User: The target is the HigA2-like helix-turn-helix domain-containing protein from Sphingomonas.

Target sequence: MTTIDPQPPCDARAEAIRANLRLALADQVKAWQVPQSTAAARLGIGRSTLNNILNHDNRRISIASLITMLSRAGADVSVEVALAPAWPEAQ

Starting nanobody, numbered sequentially along its chain: QLQLVESGGGLVQAGGSMRLSCAASGSISDVLMGWHRQAPGKQRELVAAIFDGITILDDSVKGRFTISRDNTKNTVYLQMNSLKVEDTAVYYCARRQNPSGGEWTYWGQGTQVTVSS

This is the structural model for those sequences.
Amino acid sequence: MTTIDPQPPCDARAEAIRANLRLALADQVKAWQVPQSTAAARLGIGRSTLNNILNHDNRRISIASLITMLSRAGADVSVEVALAPAWPEAQ
Amino acid sequence: QLQLVESGGGLVQAGGSMRLSCAASGSISDVLMGWHRQAPGKQRELVAAIFDGITILDDSVKGRFTISRDNTKNTVYLQMNSLKVEDTAVYYCARRQNPSGGEWTYWGQGTQVTVSS
């Protein structure tokens, strides 16, 4: 086996990204001022999942799911990647 | 105590551009920063947010607004292009530090943006 284990340690940056996407989604949902059952239907998820997103975060909804829900909520998520300075600079 | 100070608002003609700035008294590199707006008679809504290399834009402003930041100046920017009368609102800078808390913890006092036809 020559492949490096693809399961790196829990990255605090990845968790911070996930948590911030959850909070942005919660903000969008709260701005609707509708019952949670209506909001869950708009997002295409169950009410218990929405309640976890809004109040508990104990099931740690994935980044992919959060981006999908943000899109359904009328938000656009863009990712910008800065390259590490592994390339020698001419200057 | 953390302070957020917005600047750059004012009156602008439709189709014009404007750049808002939000200076923070502390580091913004590890926190969610956002711009919200509240138009007369409407609820405050999230317009744009930035964390690390990720930006989130409300669909109503994508293609017209850009959020960016300068971590060396602890400042977040909102570049607003192709402004429309419906963009008229008080724009608030906000910061969130604790993801498990669920609320924006710090708010600026707001800056008025008025778009005339």

Expert: Every structure and change in binding described here is a prediction rather than a measurement.

User: What does I54->V/P99->V/W104->F/T105->D do to the nanobody in the first round?

Expert: In CDR2, I54 rests against target I17 and V79. In CDR3, P99 grazes target A19, N20 and L23, W104 lies against target D27 and hydrogen-bonds to it, and T105 has no stable contact. The set is predicted to impair binding, so the starting design remains the parent. No reliable complex emerges, and no single replacement can be blamed.

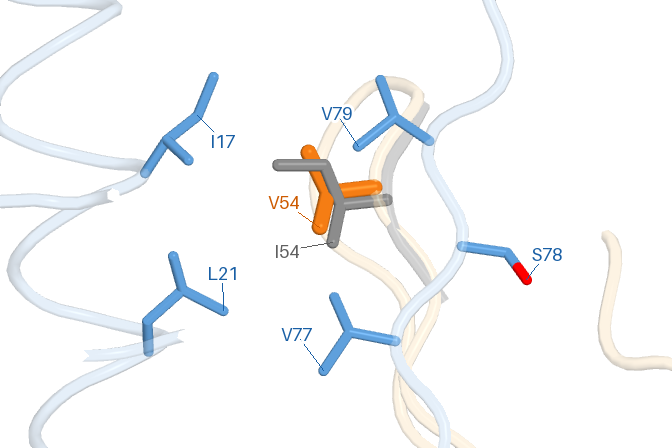
I54->V is shown near target I17, L21 and V79, with the old side chain gray, the new one orange and target residues blue. Dashes in these pictures mark polar contacts in a single prediction; the text follows the consensus of the predictions, so the two can differ.

User: What about G102->T?

Expert: G102 in CDR3 only brushes target L23. Threonine is expected to help, and this design becomes the parent. T102 lies against target A26 and hydrogen-bonds to target K30, probably gripping a helix that glycine could hardly reach. Binder L32 and L46 also gain contacts with target L23 and A24, respectively, although binder R96 loses its salt bridge to target D27 and nears target R22.

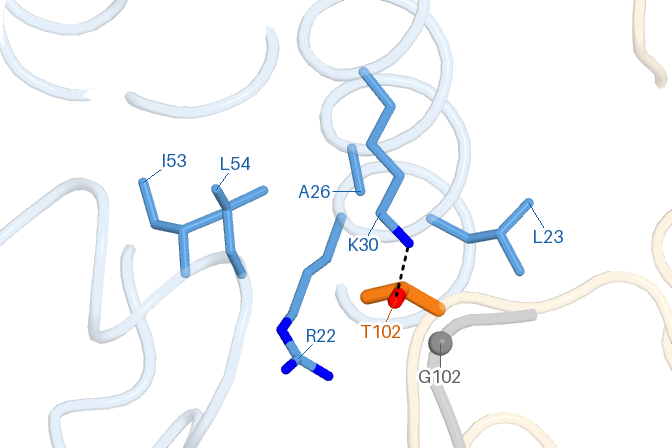
G102->T is shown with target L23, A26 and K30.

User: And its neighbour, with E103->I?

Expert: E103 forms a salt bridge with target K30. Predicted affinity decreases, so glutamate stays. Isoleucine merely skims target L23, apparently too little hydrophobic contact to repay the lost charge pair.

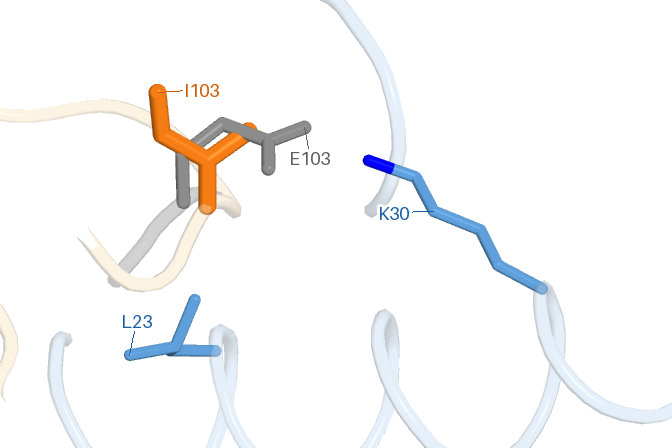
E103->I appears beside target L23 and K30.

User: How does R96->A fare?

Expert: R96 in CDR3 leans on target L23, with its positive charge close to that of target R22. The replacement is predicted to be harmful and is dropped. Alanine removes the like-charge pairing but hardly reaches target L23, and binder T102 loses its hold on target A26 and K30. In this parent, arginine may help position the loop.

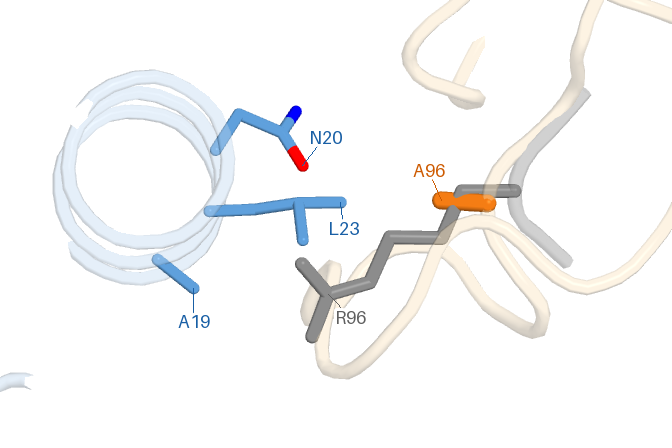
R96->A is drawn with target A19, N20 and L23.

User: What happens with G53->D/I54->T/I56->L/L57->F?

Expert: This stretch of CDR2 runs along a target strand. The backbones of G53 and L57 hydrogen-bond to those of target E80 and D76, while I54 touches target I17 and V79, and I56 touches target L21. The combination is expected to hurt badly, and the parent stands. The variant cannot be placed reliably. An aspartate beside target E80 and a polar threonine in a hydrophobic patch are plausible causes, but neither is isolated.

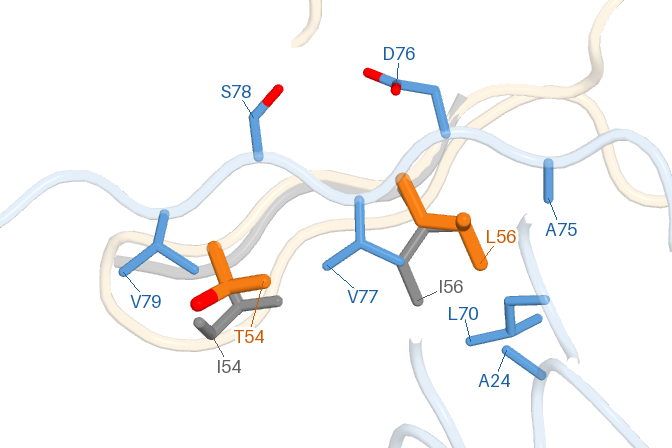
I54->T/I56->L is overlaid on the parent's pose near target A24, V77 and V79.

User: What does P99->Y do?

Expert: P99 now makes only a glancing contact with target A19. Tyrosine is predicted to improve binding and is carried forward. It lies across target A16, A19 and N20. Small alanines leave a shallow surface on a helix, which a broad aromatic ring probably covers better than proline.

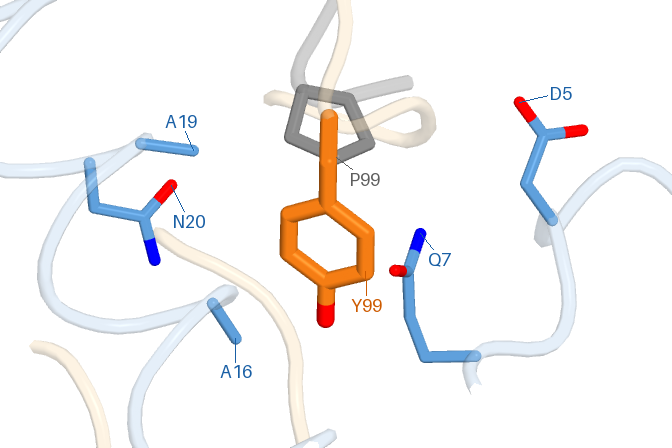
P99->Y is shown with target A16, A19 and N20.

User: How about T55->N/I56->Y/D58->M/R96->L?

Expert: T55 pairs its backbone with that of target S78, I56 touches target L21, and D58 hydrogen-bonds to target Q28. R96, still near target R22, contacts target A19 and L23 and bonds to the A19 backbone. Predicted affinity decreases sharply, and the set is discarded. With four replacements and no dependable model of the complex, the cause is unresolved.

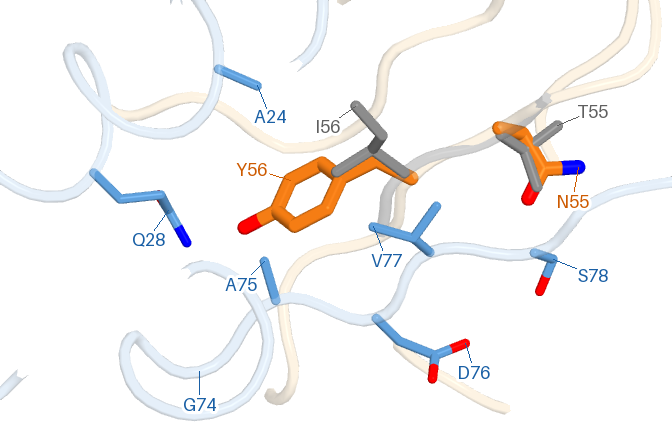
T55->N/I56->Y is superimposed on the parent's pose near target A24, Q28 and S78.

User: And I54->Y alone?

Expert: I54 sits against target I17 and V79, where helix meets strand. Tyrosine is predicted to be very harmful, so isoleucine stays. No convincing bound arrangement is found. This hydrophobic site may favor isoleucine's particular shape and leave little room for a large ring with a polar tip.

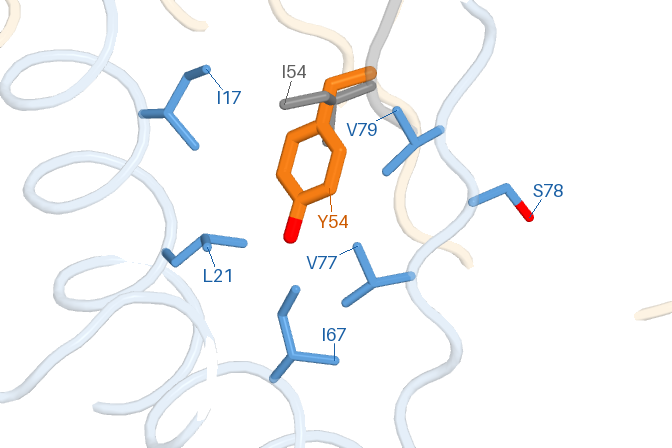
I54->Y is laid onto the parent's pose among target I17, L21, V77 and V79.

User: What comes of L32->M?

Expert: L32 in CDR1 rests on target N20. The replacement is predicted to impair binding greatly and is not kept. Methionine still touches target N20, and binder R96 regains its salt bridge to target D27. However, R96 loses its bond to target A19, binder H36 its bond to target D27, and binder L46 its contact with target A24. The cost seems to lie in how this parent's surrounding residues adjust.

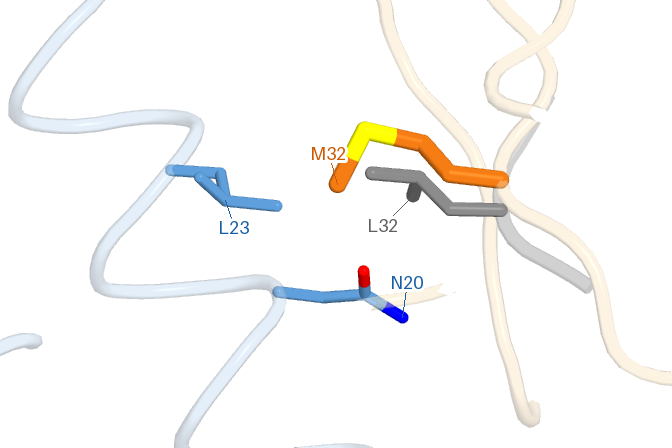
L32->M appears with target N20 and L23.

User: What about S100->G?

Expert: S100 in CDR3 has no lasting contact with the target. Glycine is expected to hurt considerably, so serine remains. Glycine makes no contact either, but binder T102 parts from target R22, and binder E103 loses its salt bridge to target K30. Added flexibility may unsettle the loop, though direct contacts do not explain so large an effect.

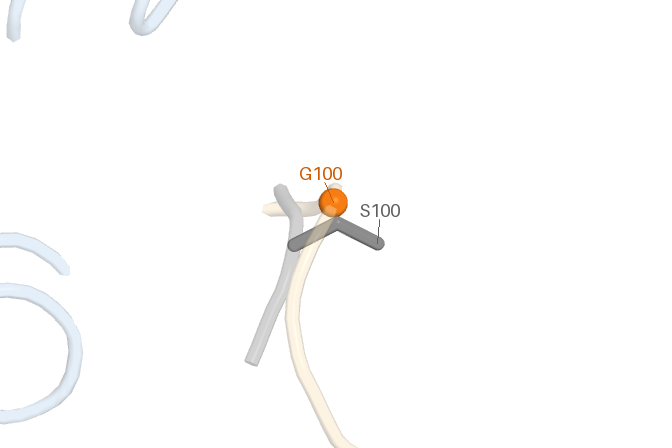
S100->G is shown with no target residue near enough to draw.

User: How does L32->Y compare with the parent?

Expert: Again, the leucine touches target N20. Predicted affinity decreases steeply, and the parent is unchanged. Tyrosine contacts target N20, L23 and A24 and hydrogen-bonds to target D27 and the A24 backbone. Meanwhile binder H36, L46 and F51 lose their respective contacts with target D27, A24 and I17. The ring may win its interactions by displacing more useful ones.

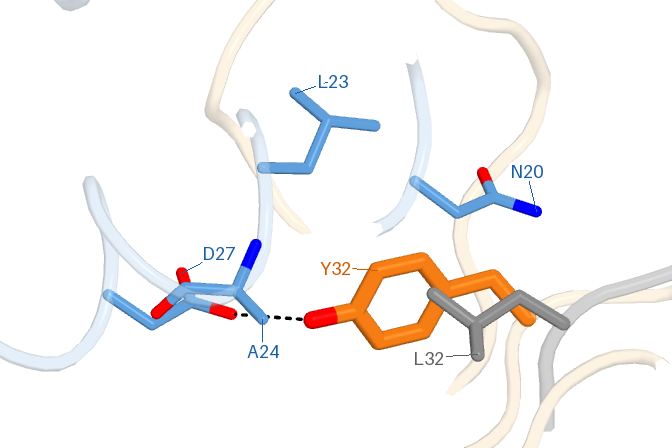
L32->Y is drawn with target N20, L23, A24 and D27.

User: What happens with G53->N/T55->L/R96->L/T102->E?

Expert: G53 and T55 make backbone bonds to target E80 and S78. R96 contacts target A19 and L23, while T102 touches target R22 and A26 and bonds to target K30. Together the replacements are predicted to be highly harmful, and none is retained. The binder's placement is too uncertain to say whether the strand pairing, CDR3 or both are responsible.

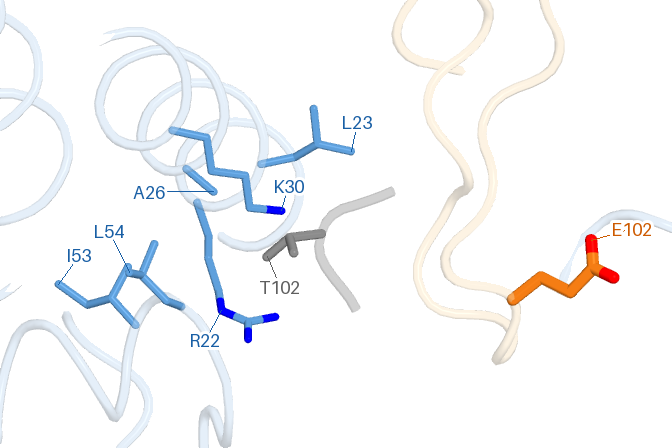
T102->E is overlaid on the parent's pose near target R22, A26 and K30.

User: And L57->D?

Expert: L57 pairs with target D76, backbone to backbone. Aspartate is predicted to impair binding severely, so leucine stays. There is no trustworthy pose to inspect, but repulsion from target D76 is a reasonable inference, since strand pairing would hold the two acidic residues close together.

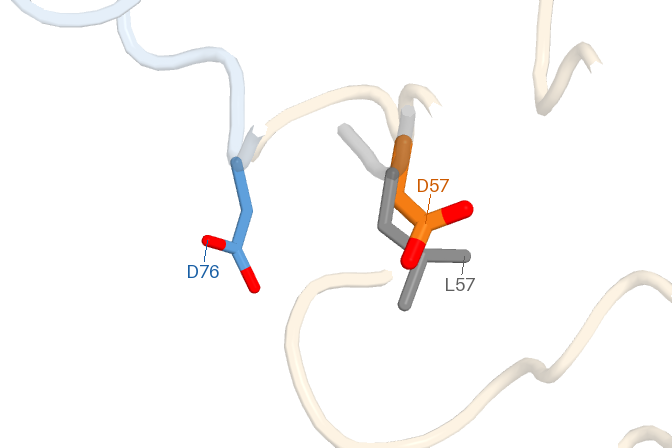
L57->D is shown beside target D76.

User: What does R96->A do now that the parent carries Y99?

Expert: Here R96 touches target A19 and L23, bonds to the A19 backbone and sits near target R22. Alanine is expected to hurt greatly and is again dropped. No well-defined complex results. Arginine's contacts seem to outweigh its awkward charge as long as the surrounding residues stay as they are.

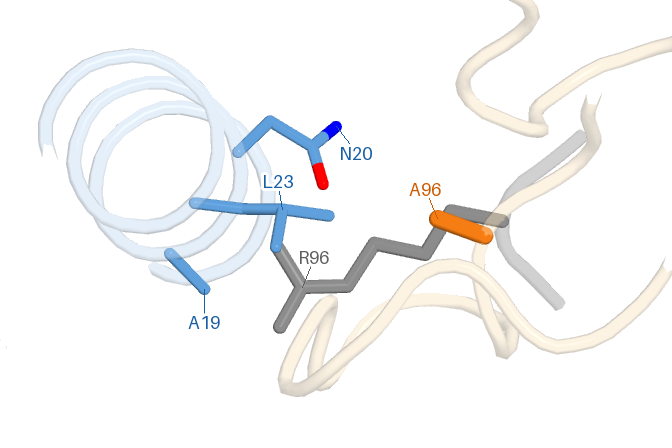
R96->A appears with target A19, N20 and L23.

User: How about F51->W/G53->R/I54->L/T102->A?

Expert: F51 covers target A16 and I17, G53 pairs with target E80, I54 touches target I17 and V79, and T102 engages target R22, A26 and K30. Predicted affinity decreases, so the parent stands. Binder W51 additionally reaches target R13, and R53 keeps the backbone bond while adding a salt bridge to target E80 and contact with target A82. But binder L54 shifts to target L21, and A102 only grazes target L23. The losses at 54 and 102 may outweigh the gains, though the effects cannot be separated.

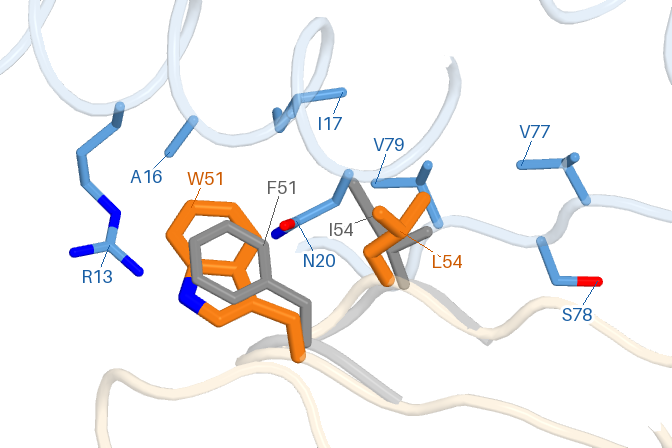
F51->W/I54->L is shown with target R13, A16, I17 and V79.

User: What about L32->M/G53->V/R96->A/W104->F?

Expert: L32 touches target N20, G53 pairs with target E80, and R96 contacts target A19 and L23 near target R22. W104 lies on target L23 and D27 and hydrogen-bonds to the latter. The set is predicted to improve binding greatly and becomes the parent.

M32 touches target N20 and A24, while V53 keeps the backbone bond and adds packing against target E80. A96 only brushes target L23, and F104 covers target L23 and D27 without the hydrogen bond. In the framework, H36 now presses on target D27, and L46 moves from target A24 to Q28. Binder T102 leaves target R22, and E103 loses its salt bridge to target K30.

L32->M and R96->A are each predicted to be very harmful alone in the same parent, so context appears to matter. Smaller residues at 96 and 104 may let the interface settle around methionine while removing the repulsion from target R22, and valine generally suits strands. No one replacement can take the credit.

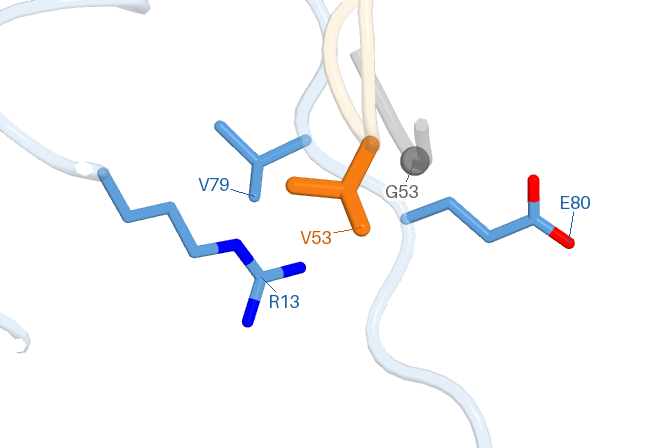
G53->V is drawn with target R13, V79 and E80.

User: What does F104->N do?

Expert: F104 rests on target L23 and D27. Predicted affinity decreases markedly, so phenylalanine is kept. Asparagine makes no stable target contact, binder H36 loses its packing against target D27, and binder T102 loses its contact with target A26 and its backbone bond to target K30. A ring here probably both covers the helix and supports nearby binder residues.

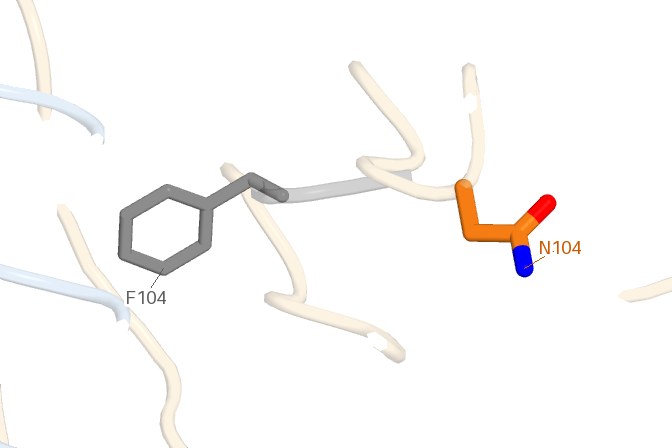
F104->N is shown with the parent laid onto the new pose and no target residue close enough to draw.

User: And L57->N?

Expert: L57 still makes its backbone bond to target D76. Asparagine is predicted to be harmless, with binding about the same, and the parent is retained. The backbone bond persists. Asparagine resembles aspartate but is neutral, which suggests that charge caused the trouble with L57->D, although the two rounds have different parents.

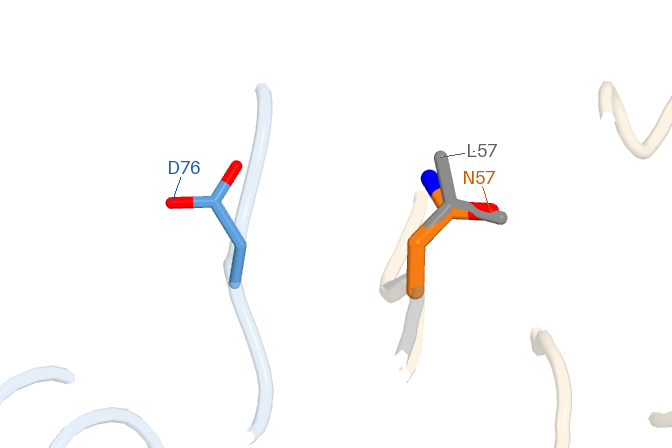
L57->N appears beside target D76.

User: Which design comes out best, and what does this target want from a binder?

Expert: The best carries L32->M/G53->V/R96->A/P99->Y/G102->T/W104->F. Its interface is confidently modelled, and its predicted binding is far better than that of the start.

Final sequence: QLQLVESGGGLVQAGGSMRLSCAASGSISDVMMGWHRQAPGKQRELVAAIFDVITILDDSVKGRFTISRDNTKNTVYLQMNSLKVEDTAVYYCARAQNYSGTEFTYWGQGTQVTVSS

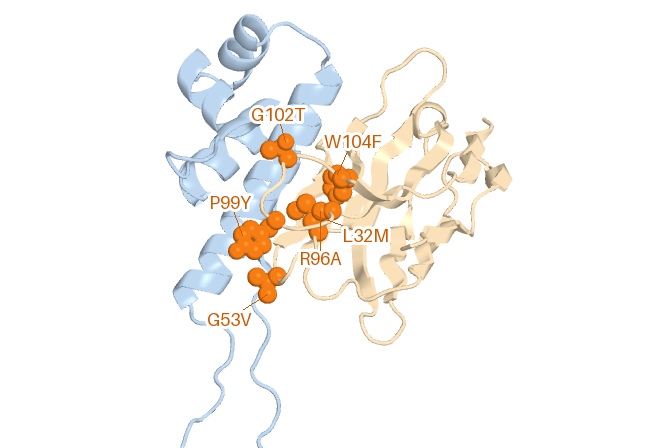
The final complex shows the target in pale blue, the binder in pale orange and side chains that differ from the start as orange spheres.

The predictions favor a binder that pairs with the target's strand, with the backbones of binder 53, 55, 57 and 59 bonding to target E80, S78, D76 and G74. Valine fits at 53, and leucine or neutral asparagine at 57. Alongside, hydrophobic F51 and I54 cover the patch around target I17, while binder D52 and K62 complement the charges of target R13 and D76.

Against the helix, they favor tyrosine at binder 99 over target A19, threonine at 102 for target A26 and K30, and an aromatic ring at 104 over target L23 and D27. Framework H36, Q43 and L46 add contacts with target D27, Q33 and Q28. Binder M32 and A96 are favored only as part of the set with V53 and F104.

In the binder, the predictions argue against tyrosine at 32 or 54, aspartate at 57, glycine at 100, isoleucine in place of E103, and a small polar residue at 104. They also caution against gaining new contacts at the expense of established ones.